How does a binder grip a surface where small nonpolar patches lie among charges of both signs? That is the problem posed by this largely helical site on subunit S of a bacterial type I restriction-modification system. Covering its leucines can pay, but stripping water from nearby arginines and carboxylates has a cost.

The target sequence: MSRGKVAHESARARLARHLRGERALRGLSQEALADLALLHRTYVGSIERCERNVSLDNVERLARALNVDIADLLAAD

The starting binder, a nanobody: QLQLVESGGGLVQAGGSMRLSCAASRNVRFLVAGWHRQAPGKQRELVAKITRRSISYADSVKGRFTISRDNTKNTVYLQMNSLKVEDTAVYYCAAVERRTSELYWGQGTQVTVSS

Predicted structure:
């Protein structure tokens, strides 16, 4: 492992991590968050497994559903 | 295992103030932490949330409640001002550990606001 945190955590990994945190805090299942964001019921799960190239518009939908800034879902930390 | 220990609850007159504390039992980095409350006969609701970059509040408490943290003490605080009878609830600290994404809850502390 080169440099502390994996030298460059991918955008997919950052999004997955923040979605897990915000969902967990709210007691939301993956399917419940997808429903709130008006996304297909499997969408959040695929994101959290880093299996999806997520559009900016869909990141915004998730941010709105969680009432967070889009930048918070993509933060390095 | 990690424990969250709440303190500071009790009885207070309407219009008064109270500060809740939530201390982690070990040095740990949280991805997100927050305070929920559950009033009698109501669903548990998230009232305040704090991350490294942002803070948010439920509409019902904006301007009256302030969440903050002291990383040197591994403690999250909820300052509650201008308390109303409808703020009466059991308040729960919750936090998600950054490394594991595991969610932890405190045992809850009762806040009772009398008129």
């Amino acid at each position: 492992m080169s440099r502390g945190k994996v030298a460059h955590e991918s955008a997919r990994a950052r999004l997955a991590r923040h979605l897990r945190g915000e969902r967990a805090l709210r007691g939301l299942s993956q399917e419940a968050l997808a429903d709130l964001a008006l996304l297909h019921r499997t969408y959040v799960g695929s994101i959290e497994r880093c299996e999806r190239n997520v559009s900016l518009d869909n990141v915004e939908r998730l941010a709105r559903a969680l009432n967070v800034d889009i930048a918070d879902l993509l933060a390095a930390d | 295992q990690l424990q969250l220990v709440e303190s500071g609850g009790g009885l207070v007159q309407a219009g008064g103030s109270m500060r809740l504390s939530c201390a982690a039992s070990r040095n740990v980095r949280f991805l997100v932490a927050g305070w929920h409350r559950q009033a009698p006969g109501k669903q548990r609701e998230l009232v305040a949330k704090i991350t490294r970059r942002s803070i948010s509040y439920a509409d019902s408490v904006k301007g009256r409640f302030t969440i903050s943290r002291d990383n040197t003490k591994n403690t999250v605080y909820l300052q509650m001002n201008s308390l109303k009878v409808e703020d009466t609830a059991v308040y729960y600290c919750a936090a998600v550990e950054r490394r594991t994404s595991e969610l932890y809850w405190g045992q809850g502390t009762q806040v009772t606001v009398s008129s």

All structures and outcomes here are computed predictions, untested by experiment. Residues are numbered sequentially along each chain, not by an antibody scheme. Each variant is made from, and compared with, the best design so far, called the parent sequence.

Binder V32, in CDR1, rests against target G21 and L25. What does one more carbon do in V32L?

Prediction: The modelled interface improves, and L32 enters the parent sequence. Leucine keeps both contacts and also reaches target E22, while binder K49 stops packing against that glutamate. The longer side chain probably covers this stretch of helix more fully.

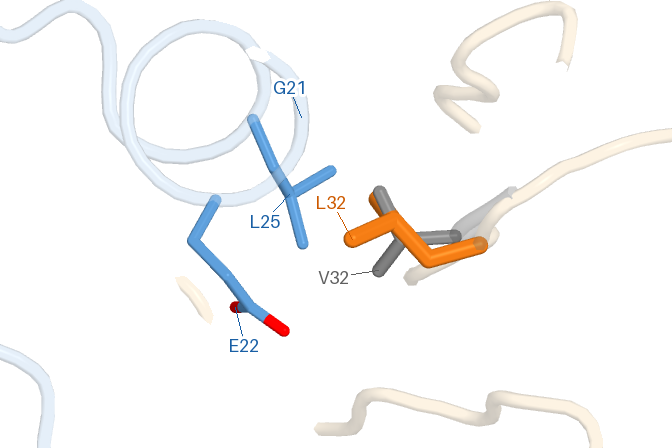
V32L is shown with the old side chain in gray, the new one in orange, and target G21, E22 and L25 in blue. Here and below, any dashes link polar atoms that lie close in one sampled model; the text counts only contacts that most of the models share.

Binder L32 now spans target G21, E22 and L25. How does a smaller, polar side chain fare in L32T?

Prediction: This variant comes out behind in the prediction. Threonine touches E22 and L25 but loses G21. Other contacts rearrange, with binder T51 gaining a hydrogen bond to target D72 and binder L46 leaving target L25. Lost nonpolar packing may outweigh the gains in this setting.

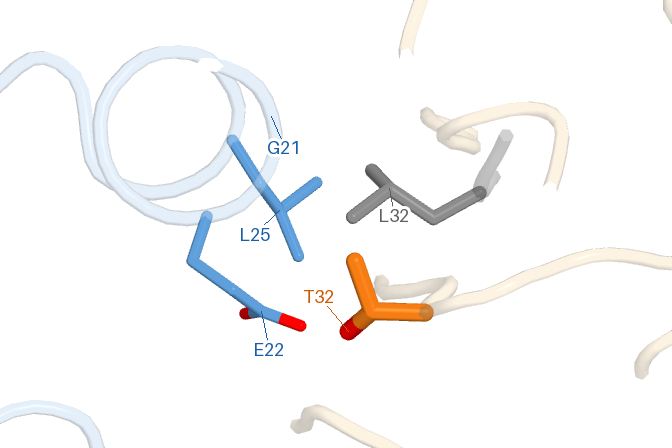
L32T is shown beside target G21, E22 and L25.

Binder A94, in CDR3, only grazes target L25, which L32 contacts along with G21 and E22. What happens with L32W and A94W together?

Prediction: Predicted affinity is far lower, and the binder can no longer be placed with confidence. Two indole rings may crowd the helix, though their separate effects are unknown.

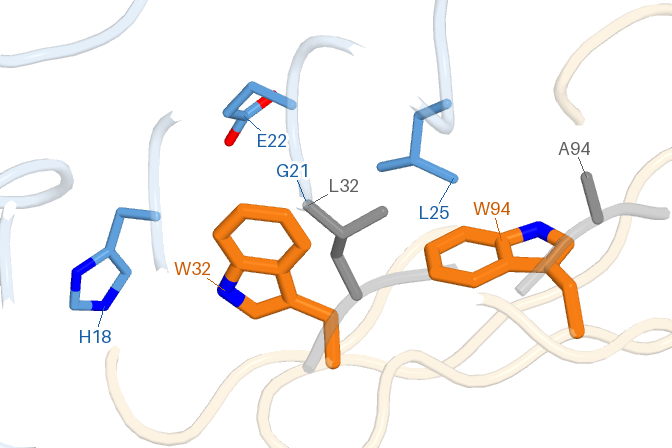
L32W and A94W are shown with target H18, G21, E22 and L25.

Binder G34, in CDR1, lies just within reach of target L25. What follows when G34V gives it a side chain?

Prediction: The substitution is expected to reduce affinity sharply, and no reliable complex emerges. Valine may not fit beside L25, or the nanobody may need glycine here to keep its local shape.

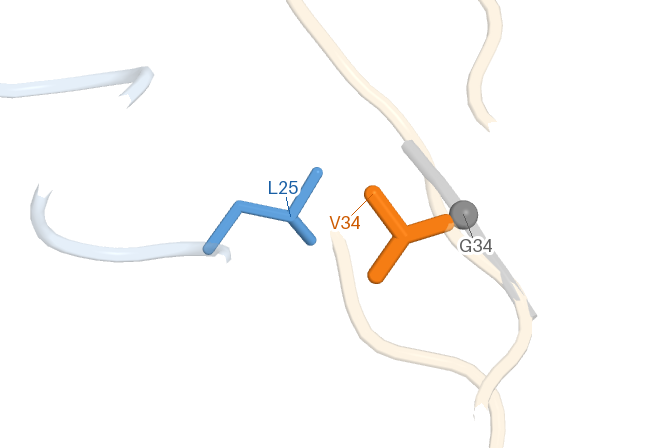
G34V is laid onto the parent's pose, next to target L25.

In CDR1, binder L31 lies against target R17 and H18, while A33 has no lasting contact with the target. What do L31F and A33M do?

Prediction: Predicted affinity is about the same, and the parent sequence stays. Neither new residue holds a steady target contact. Binder F30 and T51 gain contacts with target D77 and D72 respectively, but the losses include the salt bridge from binder K49 to target E22. These changes may roughly cancel.

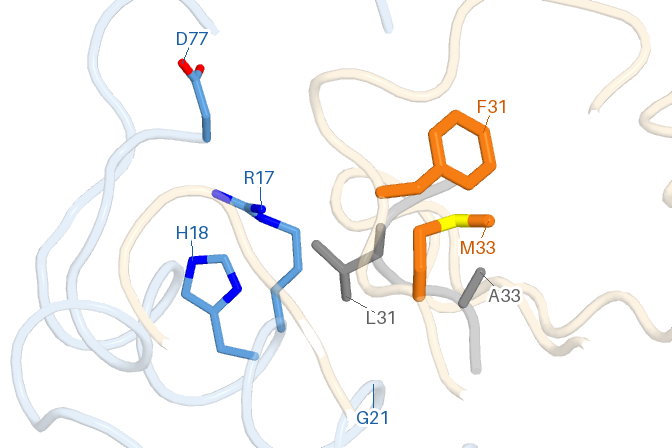
L31F and A33M are shown with target R17, H18, G21 and D77.

Suppose L31R replaces the binder leucine on target R17 and H18, while L32V shortens the one on G21, E22 and L25. Where does that pair land?

Prediction: It comes out far behind in the prediction, without a dependable binding orientation. Valine has already ranked below leucine at position 32, and a positive charge beside target R17 plausibly adds a penalty.

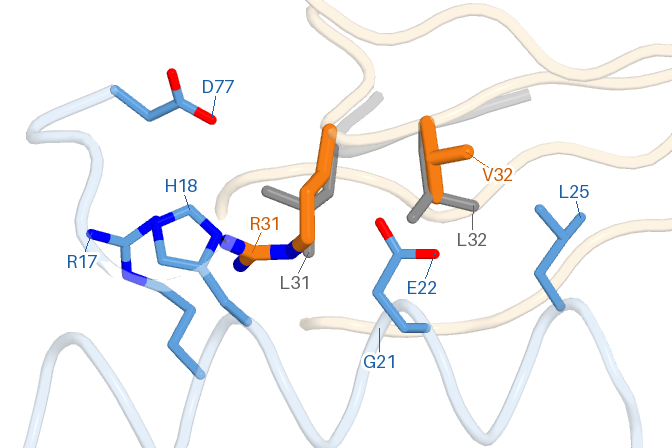
L31R and L32V are shown with target R17, H18, G21, E22 and L25.

Binder V96, in CDR3, sits on target G21. What is the effect of the extra carbon in V96I?

Prediction: The substitution is predicted to impair binding severely, leaving the binder's placement uncertain. A glycine lets a partner come very close to a helix, so valine may already fill the available space.

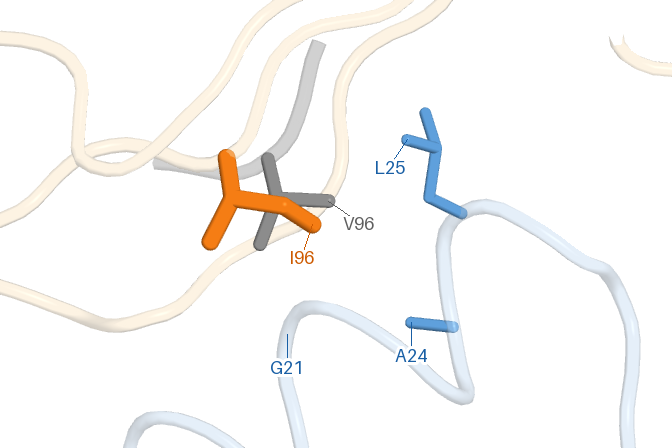
V96I is shown near target G21, A24 and L25.

Return to binder L32, over target G21, E22 and L25. How does L32Y, a ring tipped with a hydroxyl, compare?

Prediction: The modelled interface deteriorates badly, and no convincing arrangement of the two chains remains. Tyrosine could in principle hydrogen bond to a glutamate, but its rigid ring is probably too large here.

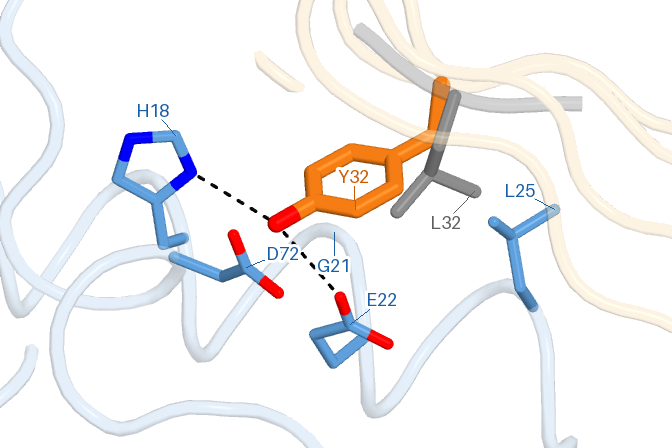
L32Y is shown with target H18, G21, E22, L25 and D72.

Binder L31 touches target R17 and H18, and binder L103, in CDR3, touches target A24. What if both turn polar through L31H and L103Q?

Prediction: Predicted affinity is much lower, with no trustworthy structure to inspect. Polar groups cost more to bury than leucine does, which may explain the drop, but neither substitution can be blamed alone.

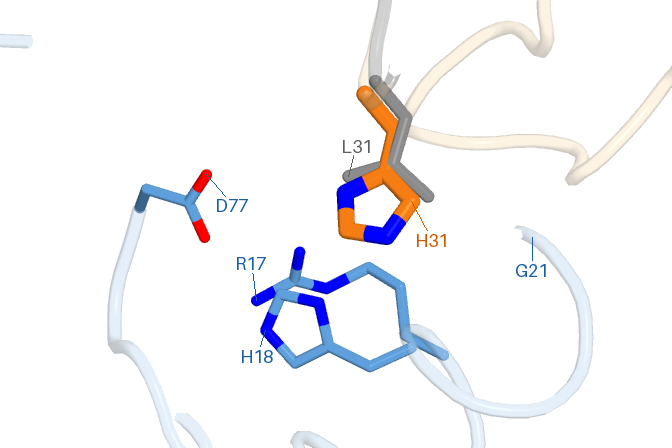
L31H is shown with target R17, H18, G21 and D77.

Leucine branches one carbon farther from the backbone than valine or isoleucine. What does V96L do at the binder's contact with target G21?

Prediction: This too is expected to reduce affinity greatly, and the binder finds no settled position. The similar results for both isomers suggest that added bulk near the helix matters more than where the branch falls.

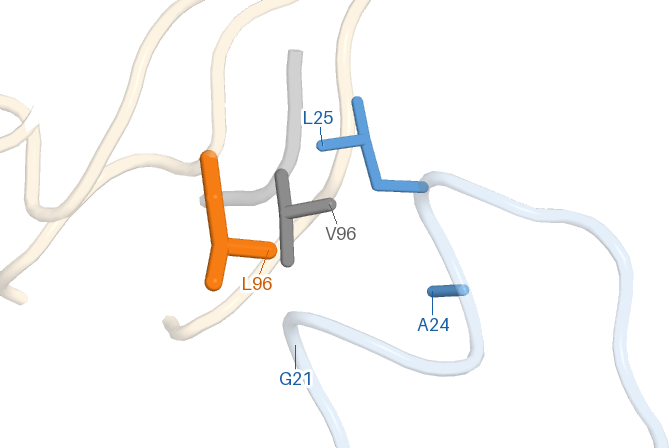
V96L is shown near target G21, A24 and L25.

Phenylalanine offers a ring without a hydroxyl. How does L32F fare in place of the binder leucine on target G21, E22 and L25?

Prediction: The variant falls far behind in the prediction, and its docking is unreliable. Tyrosine's hydroxyl is therefore unlikely to be the main problem, since aromatic bulk is what the two share.

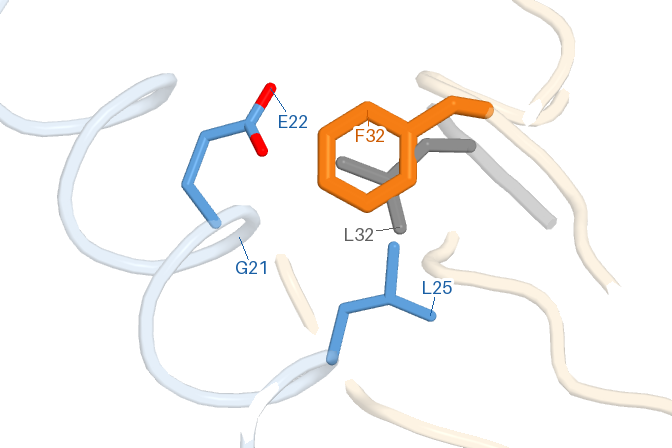
L32F is shown beside target G21, E22 and L25.

Binder K49, in CDR2, forms a salt bridge with target E22, touches L25 and lies near the positive R26. What happens when K49Q removes its charge?

Prediction: Predicted affinity is higher, and Q49 joins L32 in the parent sequence. Glutamine keeps the L25 contact and hydrogen bonds to R26, apparently turning a repulsive neighbor into a partner. Elsewhere, binder T51 gains a hydrogen bond to target D72 and the backbone of binder R98 gains one to target R17, although binder R52 loses its salt bridge with target D77.

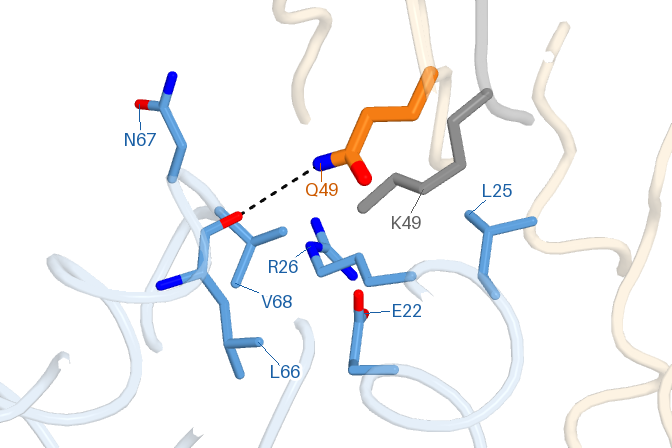
K49Q is shown with target E22, L25, R26, L66, N67 and V68.

With Q49 in place, binder L32 touches target E22 and L25. What does L32Y do in this background?

Prediction: Again it is predicted to impair binding heavily, with no well-defined complex. The change at position 49 does not seem to make room for a ring.

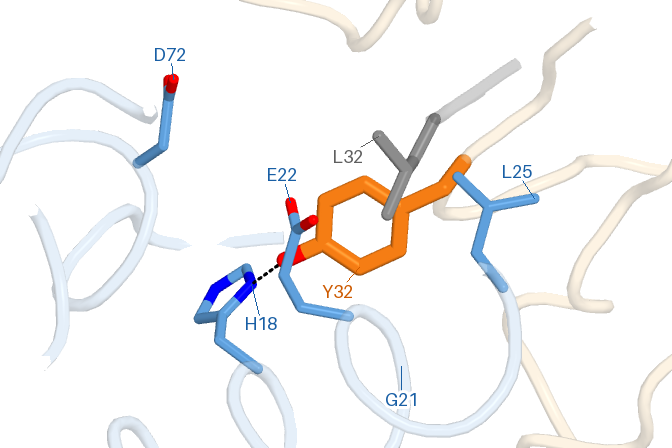
L32Y is shown among target H18, G21, E22, L25 and D72.

Binder R98, in CDR3, touches target H18 and D77, hydrogen bonds to the backbone of D72, and bonds to R17 through its own backbone. What comes of pairing R98L with L32T, at the leucine on target E22 and L25?

Prediction: The modelled interface improves greatly, and both substitutions are carried forward. T32 hydrogen bonds to target E22 while still touching L25. L98 keeps the backbone bond to target R17 and lies along A75, A76 and D77. Binder L31 also gains packing against target H18, E22 and D72. Threonine's hydroxyl now has a partner not seen in the earlier L32T variant, so its value may depend on its surroundings, but this comparison cannot divide the credit.

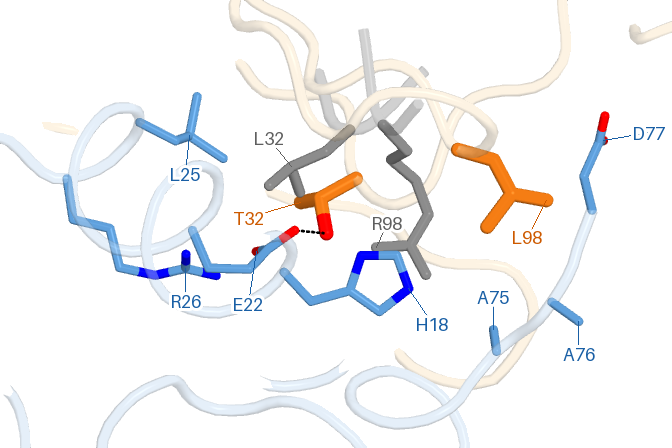
R98L and L32T are shown with target H18, E22, L25, A75, A76 and D77.

Binder V96 now contacts both G21 and L25 on the target, with E22 close by. How does a long, positive side chain fare in V96R?

Prediction: Predicted affinity is far lower, even though arginine forms a salt bridge with target E22 and a hydrogen bond to H18. It also brings its charge near target R17, and binder R99 and S101 each lose a hydrogen bond to that residue. Repulsion and crowding probably cost more than the new bonds return.

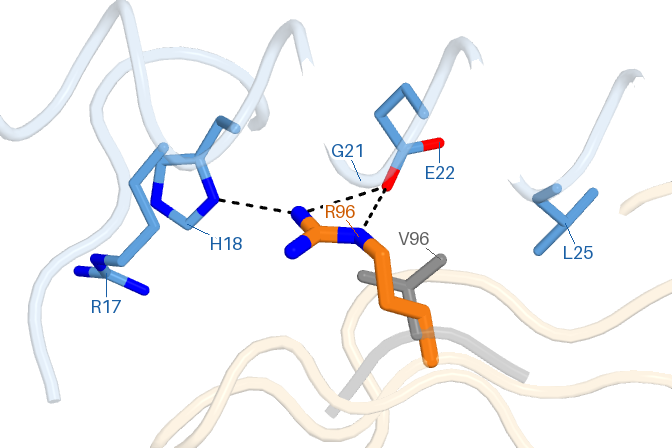
V96R is shown with target R17, H18, G21, E22 and L25.

Binder T32 bonds to target E22 and touches L25, while binder L98 lies along target A75 to D77. What if T32R and L98K put positive charges beside these acidic residues?

Prediction: The pair comes out far behind in the prediction. Both salt bridges form, R32 with target E22 and K98 with target D77, but the binder shifts. K98 lacks leucine's contacts with A75 and A76, binder L31 leaves target E22 and D72, and binder Q49 loses a bond to the backbone of target L66. Together, the charges seem to pair at the expense of the surrounding fit.

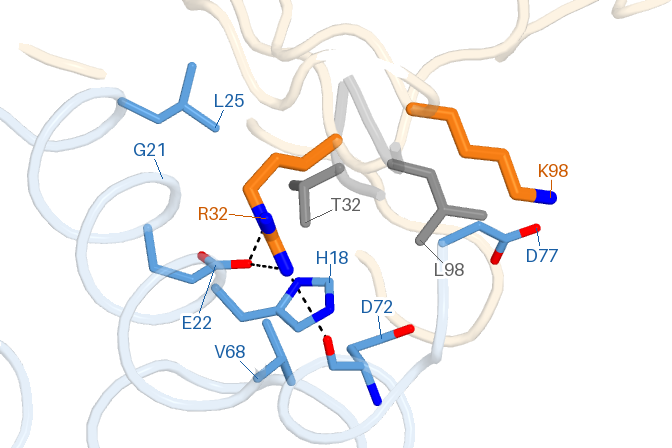
T32R and L98K are shown with target G21, E22, L25, D72 and D77.

Binder T51, in CDR2, sits against target V68 and D72 and hydrogen bonds to the latter. What does an amide do here, in T51N?

Prediction: The substitution is expected to reduce affinity. Asparagine hydrogen bonds to both target E22 and D72 but gives up V68, and binder Q49 loses its bonds to the backbone of target L66 and N67. Threonine probably suits this spot because it offers a methyl group as well as a hydroxyl.

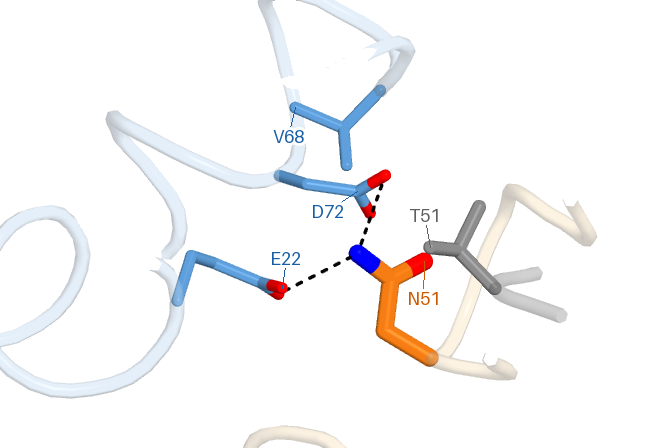
T51N is shown beside target E22, V68 and D72.

Binder L98 covers target A75, A76 and D77. What happens if L98R restores the arginine while T32 stays?

Prediction: The modelled interface deteriorates, so L98 is kept. Arginine retains the backbone bond to target R17 and adds a hydrogen bond to the backbone of A76, but the packing is gone. This variant isolates position 98 and shows that leucine contributes to the earlier paired gain, probably through nonpolar contact with the two alanines.

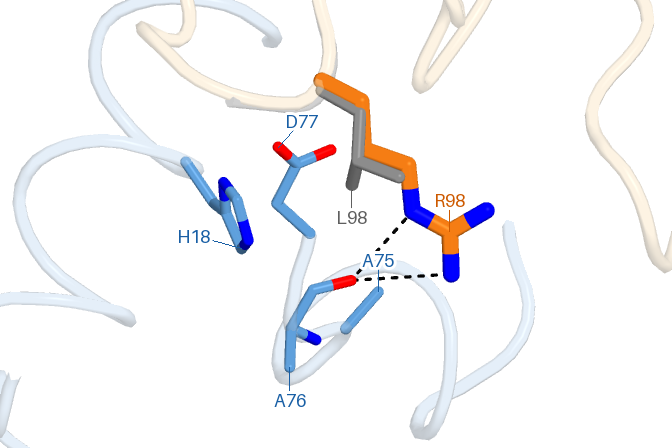
L98R is shown with target H18, A75, A76 and D77.

The best design overall carries V32T, K49Q and R98L relative to the start. Its predicted affinity is far higher, and its interface is modelled with confidence.

Its sequence: QLQLVESGGGLVQAGGSMRLSCAASRNVRFLTAGWHRQAPGKQRELVAQITRRSISYADSVKGRFTISRDNTKNTVYLQMNSLKVEDTAVYYCAAVELRTSELYWGQGTQVTVSS

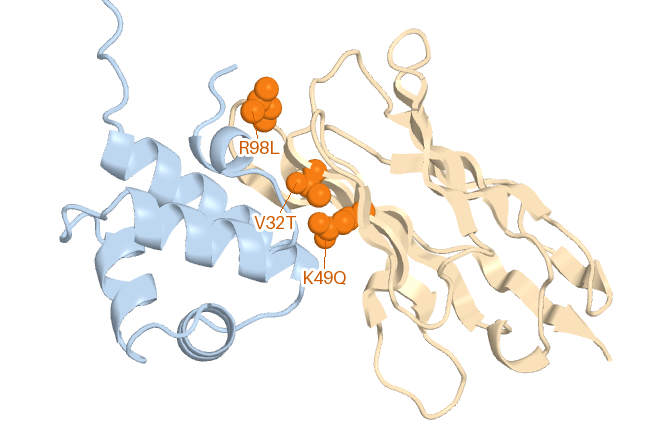
The whole complex is shown with the target in pale blue, the binder in pale orange, and the side chains that differ from the start as orange spheres.

What, then, does this target want from a binder? Along the target helix bearing G21, A24 and L25, the predictions favor a close fit from binder V96 and L103, with glycine kept at 34. Binder position 32 does best with a modest, nonaromatic side chain: leucine in the starting context, or threonine bonded to target E22 when Q49 and L98 are present. Binder L31 adds packing nearby, while R99 and S101 hydrogen bond to target R17.

In CDR2, the predictions favor a neutral hydrogen bonding residue at 49, facing target R26, and threonine at 51, serving both target V68 and D72. At binder position 98, they favor leucine against target A75 to D77.

They disfavor aromatic rings at binder position 32, larger replacements for V96, and variants that make L31 polar or charged, although those all carry a second substitution. They also weigh against adding positive charge near the target's arginines, and against buying a salt bridge or hydrogen bond at the price of the contacts around it.